The target is a PIN domain-containing protein from unclassified Gammaproteobacteria; the sequence shown may be one domain of it.

Target sequence: MIGCDTNVLVRAVMDDHPAEAKVAKQFLKKISTEKKLFVASYAILEMVWVLKVKKRTRTEIYNAILNLLDSTGVAIGQREAITAALEMYAKGKADFGDYLILAESRLHGASSLASFDKDFCKDNKHTQNPKKYI
Starting binder, 89 residues: QEGFVSLSESEARARARAEEALEEIEEFARRKKISPAERRAMVRLARRVAAGDFDLEVLGGLQLVRRFLRSGGSERLRRQVEERLRELA

Modelled complex:
């Protein structure tokens, strides 16, 4: 298995650095075809952050993650959490990272998530202010 | 061919996913794994994407249908698909 860091993913997705984008795409295609590619959830989350900084739309971010999930021959860390978070991301308005935290928490048996983010508490029924517990 | 494409290729990928889903929906219907009503609703959604409706909620709905098909017709996913199709109607 060969890992892939955030910058390799970003170069392939953004295609804004011709020489490195070409190498990144060739690497990802070859290694995934050989069923030797692993992508960590943290690399996916960091890629999302970079895409936000580069002013990519929610739909562009959605498609970047979905393209990874659909890649044959790729092992994805926390695939179930990434998949659940992406579904919430498509329906809601919060950042992908917020949904990933929520999705992973729920998959590990958390009934609720504590957050000071008022908008995220309104976004979903599983998130509430820490004050509700004290 | 799935995988690592630039953002400029994403619309073509979305259309390809929709066309693939249309074939899989018809296969499910032939095997009686979905009702005629379920088939019509799923086909209607997939055709929206194939025609270029890339609204995020529509794309998300199609992805939920695709997950259901790939699961071989999971009852948990069927319920989620049915609810989502009502929301998008």
């Amino acid at each position: 298995m060969i890992g892939c860091d955030t910058n390799v993913l970003v170069r392939a997705v953004m295609d804004d650095h011709p020489a490195e984008a070409k190498v990144a795409k060739q690497f990802l295609k070859k290694i995934s075809t050989e069923k030797k590619l692993f992508v960590a959830s943290y690399a996916i989350l960091e890629m999302v952050w970079v895409l936000k900084v580069k002013k990519r739309t929610r739909t562009e971010i959605y498609n970047a993650i979905l393209n990874l999930l659909d890649s044959t021959g790729v092992a994805i860390g926390q695939r179930e959490a990434i998949t659940a978070a992406l579904e919430m991301y498509a329906k809601g308005k919060a950042d992908f990272g917020d949904y990933l935290i929520l999705a992973e928490s729920r998959l590990h048996g958390a009934s609720s998530l504590a957050s000071f983010d008022k908008d995220f508490c309104k976004d979903n029924k599983h998130t509430q202010n820490p004050k509700k517990y004290i | 061919q799935e995988g690592f494409v630039s953002l400029s290729e994403s619309e073509a990928r979305a259309r390809a996913r929709a066309e693939e889903a249309l074939e899989e929906i018809e296969e499910f219907a032939r095997r009686k794994k979905i009702s005629p009503a379920e088939r019509r609703a799923m086909v209607r959604l997939a055709r929206r994407v194939a025609a270029g409706d890339f609204d995020l909620e529509v794309l998300g709905g199609l992805q939920l249908v695709r997950r259901f098909l790939r699961s071989g017709g999971s009852e948990r996913l069927r319920r989620q698909v049915e609810e989502r199709l009502r929301e998008l109607a």

Every structure and every effect on binding described here is computed, judged in silico by a model's own scoring of the interface, and none has been measured.

The mutant G3S/L56I/G60L/R84F is expected to hurt binding badly, and the starting design stays as the parent sequence. There, the binder's L56 in helix 3 lies against the target's R58, Y62 and A90, G60 grazes Y62 and A90, R84 in helix 4 covers K91, and G3 in the N-terminal loop lightly meets S71. The model finds no settled placement for the mutant, so its contacts cannot show what fails. One possible strain is G60L, which puts a bulky side chain where there was none.

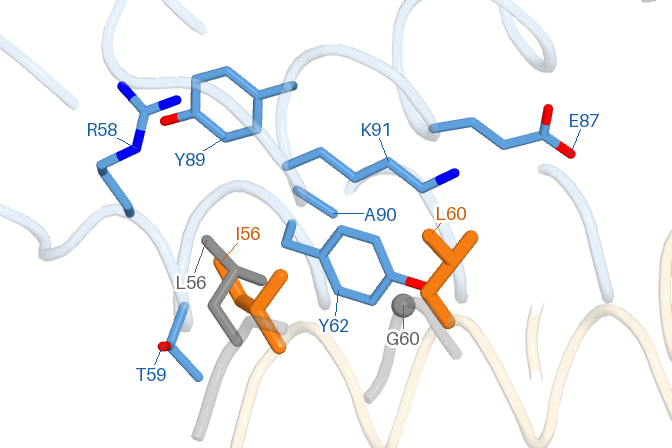
Close-up of L56I and G60L, with the old side chains in gray, the new ones in orange, and the target's R58, T59, Y62, E87, Y89, A90 and K91 in blue. Here and below, any dashes link polar atoms that lie close in one sampled model; the text follows the consensus of the predictions, so the two can differ.

Next comes E9D/G60A/R84Y/E87D, which is also expected to hurt badly, leaving the parent sequence unchanged. A60 and Y84 keep the contacts of the residues they replace. The binder's E87, in helix 4, loses its salt bridge with the target's K91 when it becomes aspartate, and D9 gives up a light touch on K25. Aspartate has the same charge as glutamate but is shorter, so it may fall short of K91, though this seems a small loss for so large a predicted drop.

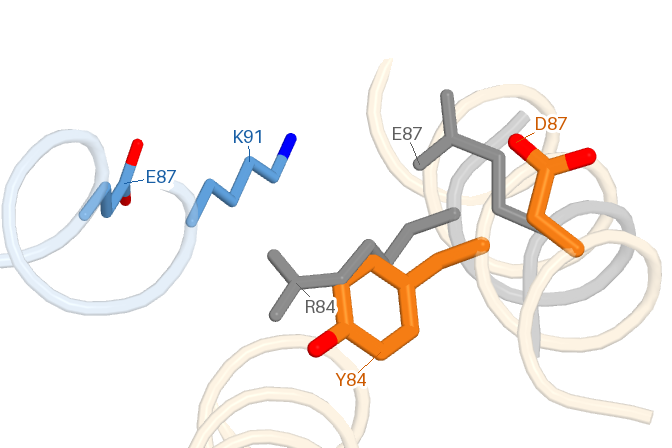
Close-up of R84Y and E87D, with the target's E87 and K91.

The single replacement A14N, in helix 1, is expected to help, and it is carried forward into the parent sequence. The alanine has no lasting contact with the target, whereas the asparagine forms a hydrogen bond with the target's N63. The likely reason is polarity: alanine cannot hydrogen-bond through its side chain, and asparagine can.

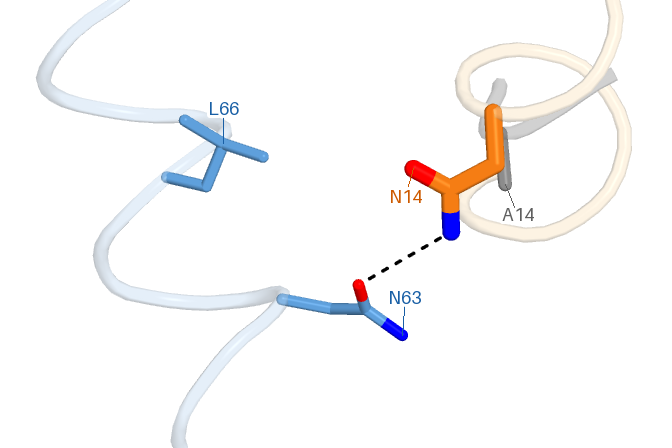
Close-up of A14N, with the target's N63 and L66.

In the mutant G3D/L64A/Q80R/R84F, the four replacements together are expected to help, and all of them join A14N in the parent sequence. In helix 4, R84 had a salt bridge with the target's E87 but sat close to K91, a like charge; F84 instead lies against E87, A90 and K91. R80 now rests on the target's E87, where Q80 reached nothing, and the binder's E83 gains a salt bridge with K91. Meanwhile A64 in helix 3 keeps only a light touch on E87, and D3 grazes K29 as well as S71. Relief of the repulsion at K91 may contribute, but no variant separates the four.

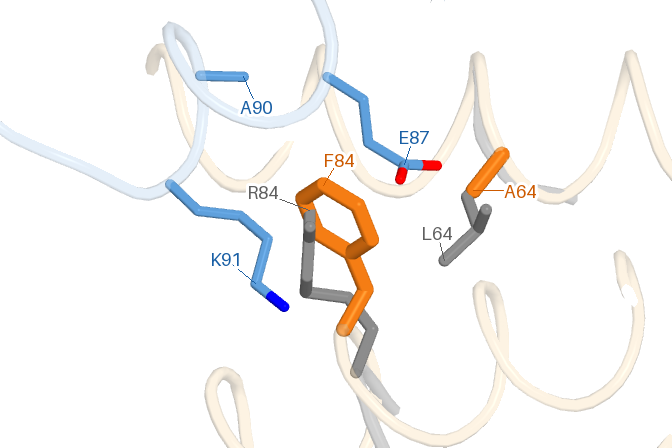
Close-up of R84F and L64A, with the target's E87, A90 and K91.

E2K/S10N/L56F/R67L is expected to hurt badly, so the parent sequence stands. In it, E2 in the N-terminal loop lies against the target's D70 despite the like charge and shares a backbone hydrogen bond with T72. S10 in helix 1 sits on N63 and hydrogen-bonds to N67, L56 keeps its place on R58, Y62 and A90, and R67 in helix 3 pairs with the target's E87. The mutant has no reliable placement, so the cause stays open; one candidate is R67L, since leucine has no charge to offer E87.

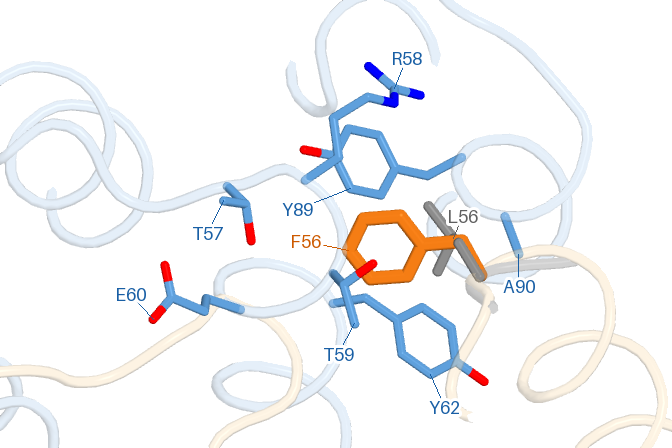
Close-up of L56F, with the variant laid onto the earlier design's pose and the target's R58, T59, E60, Y62, Y89, A90 and T57 drawn.

With E2A/S10R/L59Y/R70Y, binding is again expected to suffer badly, and nothing is kept. Besides E2 and S10, this mutant alters two helix 3 residues: L59, which lies on the target's Y62 and hydrogen-bonds to it through its backbone, and R70, which forms a salt bridge with D70. The modelled complex is too uncertain to compare contacts. Tyrosine at position 70 has no positive charge for D70, which may be part of the problem.

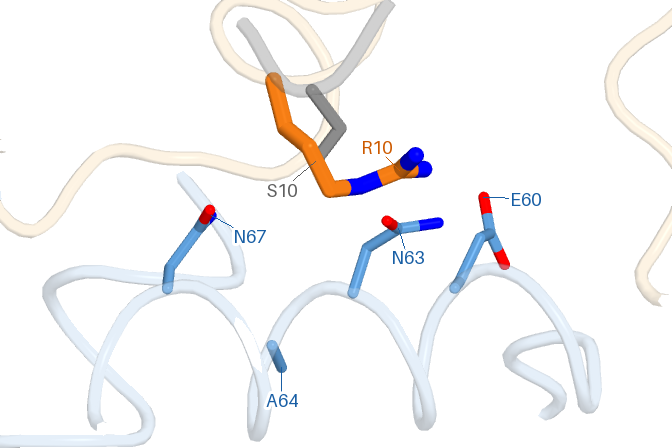
Close-up of S10R, with the target's E60, N63, A64 and N67.

L7V changes one residue near the start of helix 1 and is expected to hurt badly; the parent sequence keeps its leucine. V7 retains the backbone hydrogen bond with the target's V13 and still touches V13 and E60, but it no longer reaches N63 and A64. Valine is the shorter side chain, which probably explains the lost packing.

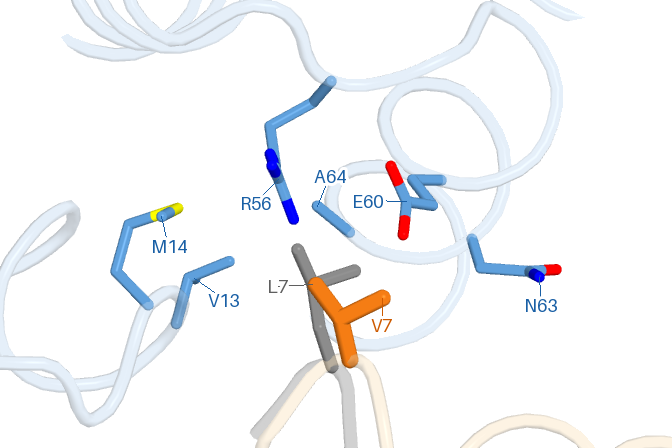
Close-up of L7V, with the target's V13, M14, R56, E60, N63 and A64.

The replacement S10P, also in helix 1, is expected to hurt badly and is dropped. P10 only brushes N63 and loses the hydrogen bond to N67. Nearby, the binder's F4 lets go of A12 and V13, and V5 leaves N67. New contacts, a backbone hydrogen bond from S6 to N67 and a salt bridge between R80 and the target's E87, do not make up for this in the prediction. Proline's side chain has no polar group to replace serine's, a plausible source of the loss.

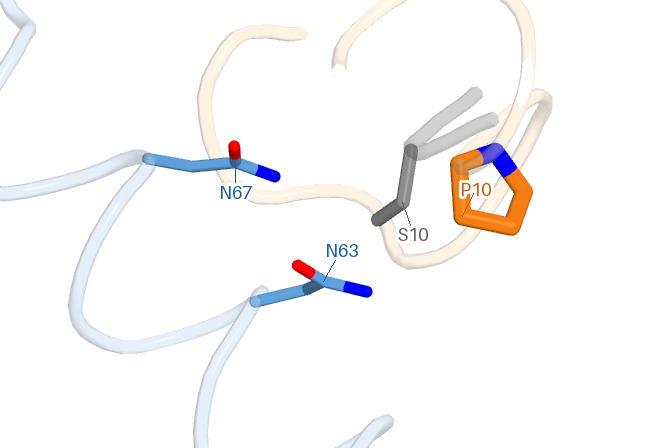
Close-up of S10P, with the target's N63 and N67.

G60R is expected to hurt, though less severely, and the glycine stays. R60 gains contact with the target's A90 and K91, and L7 now touches R56. In exchange, L59 loses its backbone hydrogen bond to Y62, R67 leaves T83, and R80 leaves the target's E87. A large, positively charged side chain beside the positive K91 may be what unsettles these neighbors.

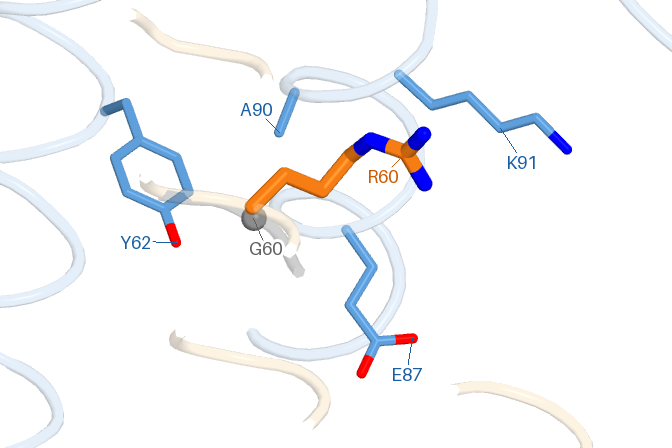
Close-up of G60R, with the target's Y62, E87, A90 and K91.

Lysine at position 10, the mutant S10K, is expected to hurt badly, so serine remains. K10 does find a partner, forming a salt bridge with the target's E60, and D3 forms another with K25. But the hydrogen bond to N67 is gone, and F4 and V5 lose the same contacts with A12, V13 and N67 that they lose with proline. The longer lysine seems to trade the serine's close fit for a new charge pair.

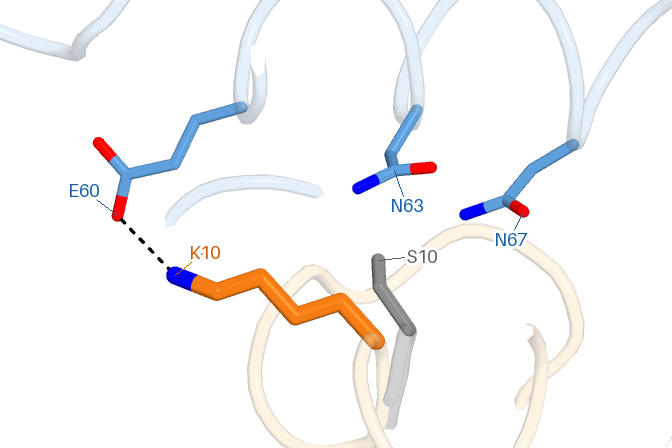
Close-up of S10K, with the target's E60, N63 and N67.

The mutant V5I/E57I/R70H/F84Y is expected to hurt, and the parent sequence is retained. Much of the contact survives: I5 still covers N67, I57 in helix 3 now lies on K91, and Y84 uses its side chain to hydrogen-bond to the backbone of the target's E87, though it gives up A90. R80 also gains a salt bridge with that E87. The clearest loss is at position 70, where histidine no longer pairs with D70, perhaps because it is shorter and less reliably charged than arginine.

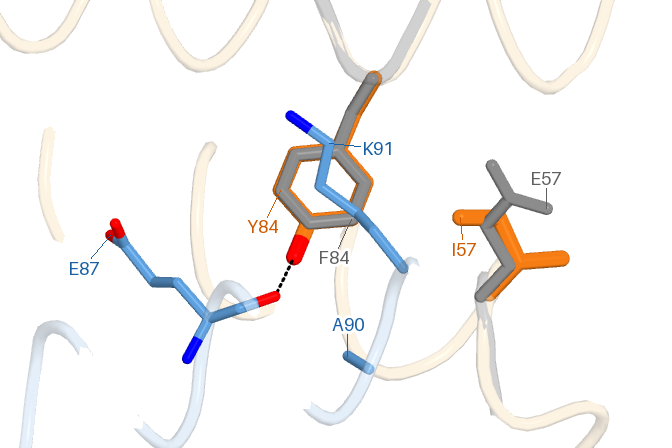
Close-up of F84Y and E57I, with the target's E87, A90 and K91.

For E2F/F4L/F54L/R66M the expected effect is to hurt badly, and none of it is carried forward. F2 loses the contacts with D70 and T72 and merely grazes S71. L4 holds on to L28 and L68 but not A12 and V13. M66, in helix 3, has no salt bridge with D70, as expected of an uncharged side chain. L54, in the loop before helix 3, gains a backbone hydrogen bond to T59, yet V5 and L59 each lose a contact. The edits' separate shares are unknown.

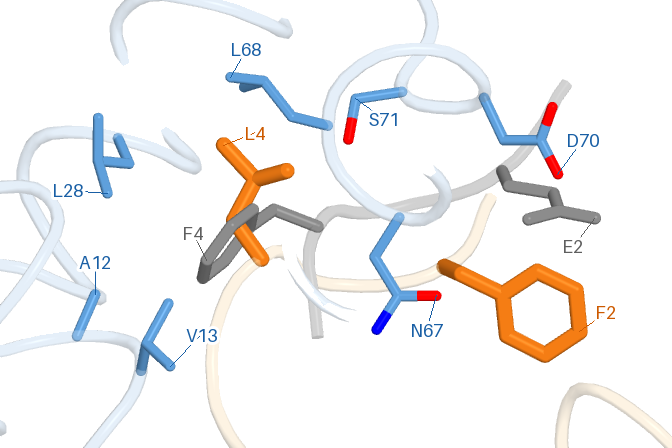
Close-up of F4L and E2F, with the target's A12, V13, L28, N67, L68, D70 and S71.

Q1K/F4A/F54H/L56F is expected to hurt badly, and the parent sequence is kept. Its F4 fills a greasy patch formed by the target's A12, V13, L28 and L68, while F54 only grazes T59 and Q1 reaches nothing. The mutant's placement is unresolved, so no contact can be blamed; alanine at position 4 is probably too small to cover that patch.

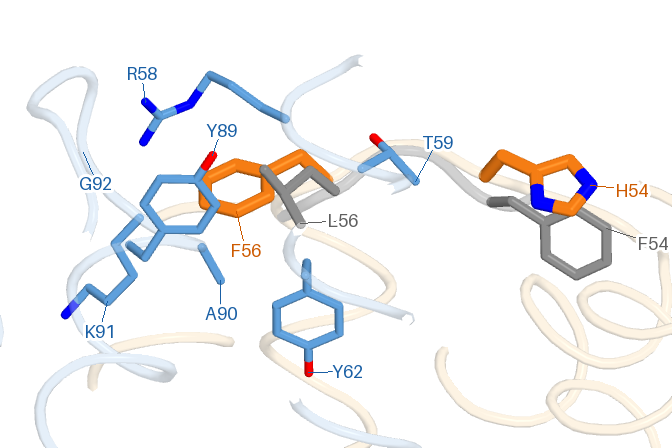
Close-up of L56F and F54H, with the variant laid onto the earlier design's pose and the target's R58, T59, Y62, Y89, A90, K91 and G92 drawn.

S6G/F54L/L56E/A64L, which restores the original leucine at position 64, is expected to hurt badly and is set aside. S6 touches the target's V13 in the parent sequence, a contact glycine has no side chain to make. Again the model commits to no single arrangement. L56E may matter, since it exchanges an oily side chain for a charged one beside Y62 and A90.

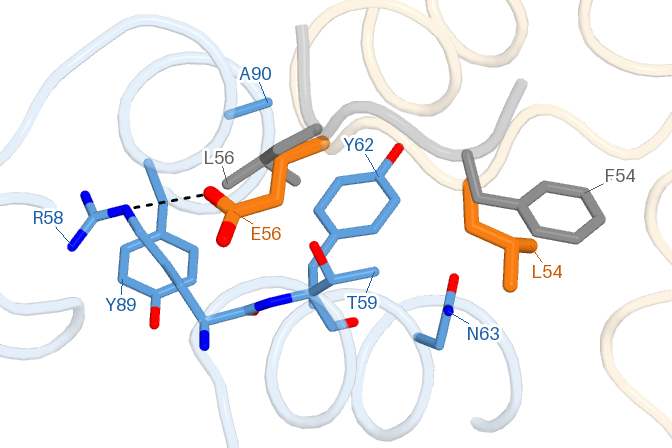
Close-up of L56E and F54L, with the target's R58, T59, Y62, N63, Y89 and A90.

The mutant F4L/L7H/S10Q/E57I is expected to hurt badly, and the parent sequence is unchanged. Three of the four replacements fall where the binder's N-terminal segment meets the target; E57 only skims A90. No dependable pose emerges, so the reason is uncertain. Histidine is more polar than leucine and may suit the surroundings of V13 and A64 poorly.

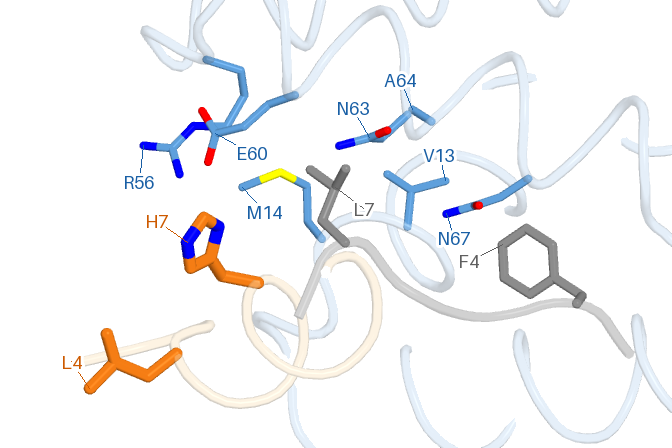
Close-up of F4L and L7H, with the variant laid onto the earlier design's pose and the target's V13, M14, R56, E60, N63, A64 and N67 drawn.

Q1H is expected neither to help nor to hurt, and the glutamine is kept. H1 gains a hydrogen bond to the target's T72, and R80 a salt bridge with the target's E87. The bond to T72 comes from the binder's backbone, so it says little about histidine itself, and the contacts do not explain why these gains count for nothing.

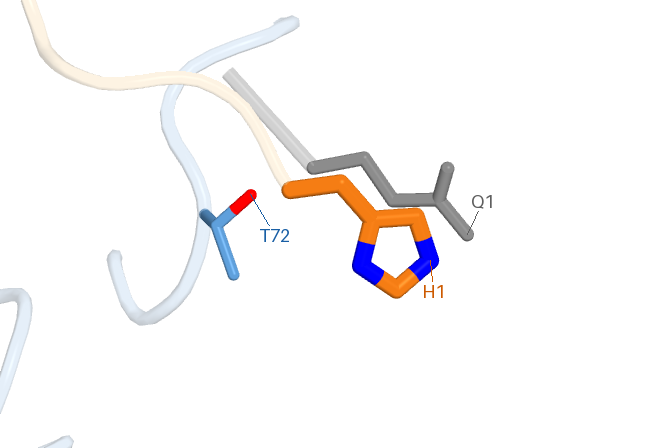
Close-up of Q1H, with the target's T72.

L7G/R13V/E57D/F84I is expected to hurt badly, and the parent sequence holds. G7 loses every lasting contact of the leucine, including the backbone hydrogen bond with V13. I84 is left with a light touch on the target's E87, off A90 and K91, while V13 and D57 of the binder keep the faint contacts of their predecessors. Glycine has no side chain to pack, a likely but unisolated part of the loss.

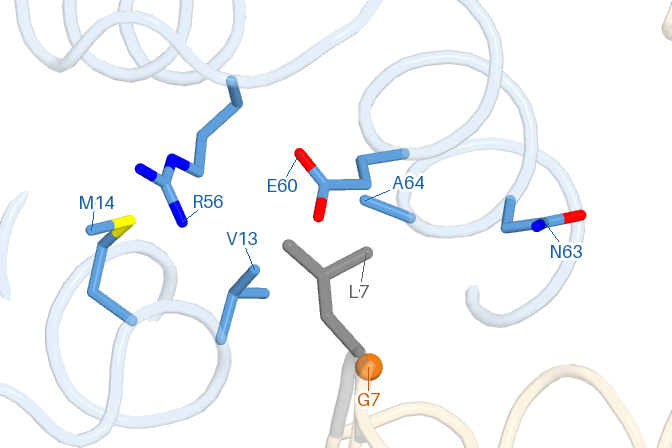
Close-up of L7G, with the target's V13, M14, R56, E60, N63 and A64.

L56I, now tested alone, is expected to make no real difference, and the leucine stays. I56 keeps R58, Y62 and A90 and adds Y89. The two side chains are equally oily and alike in size, which fits the even result.

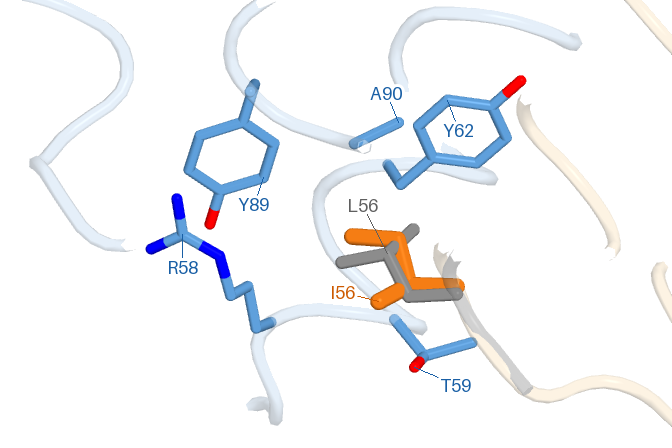
Close-up of L56I, with the target's R58, T59, Y62, Y89 and A90.

The best design overall is therefore the start plus G3D, A14N, L64A, Q80R and R84F, with a large predicted gain over the starting design.

Best binder sequence: QEDFVSLSESEARNRARAEEALEEIEEFARRKKISPAERRAMVRLARRVAAGDFDLEVLGGLQAVRRFLRSGGSERLRRRVEEFLRELA

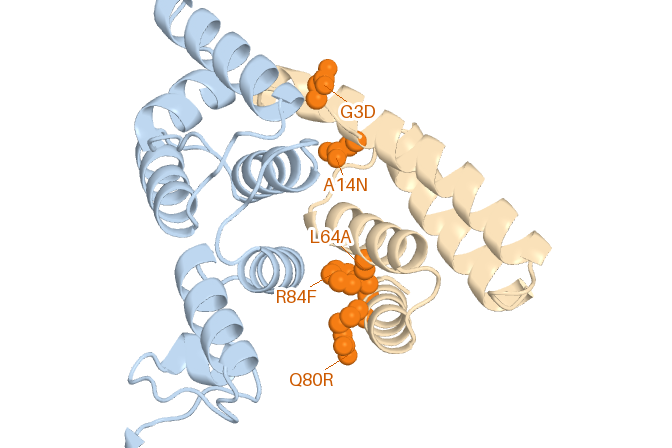
The whole final complex, with the target in pale blue, the binder in pale orange, and the side chains that differ from the start as orange spheres.

Taken together, the predictions favor a binder whose N-terminal segment fits closely against the target. Position 7 wants leucine: even valine is expected to cost a great deal. Position 10 wants a small polar residue, and serine does better than proline or lysine, even though lysine gains a salt bridge. Position 14 rewards a side chain that can hydrogen-bond to N63. Phenylalanine at position 4 covers A12, V13, L28 and L68, and its smaller substitutes appear only in mutants that fare badly, always in company.

Around the target's D70, the predictions keep arginines at positions 17, 66 and 70. Replacements at 66 and 70 remove the charge or weaken it, and they occur only in losing groups, so their individual cost is unproven. R67 pairs with the target's E87 under the same caveat.

At the K91 end, the best design places acidic residues at 83 and 87, and phenylalanine at 84 in place of an arginine. That exchange came with three others, and an earlier mutant containing it fared badly, so its own value is uncertain. Position 56 accepts leucine or isoleucine; phenylalanine and glutamate there remain untested alone. Position 60 is best left as glycine, since arginine is expected to hurt.

What to avoid, then, is shortening L7, enlarging S10, or adding bulk and positive charge at position 60 beside K91. A new contact is not enough by itself: several mutants gain salt bridges or hydrogen bonds and are still expected to bind worse, often where established contacts are lost elsewhere.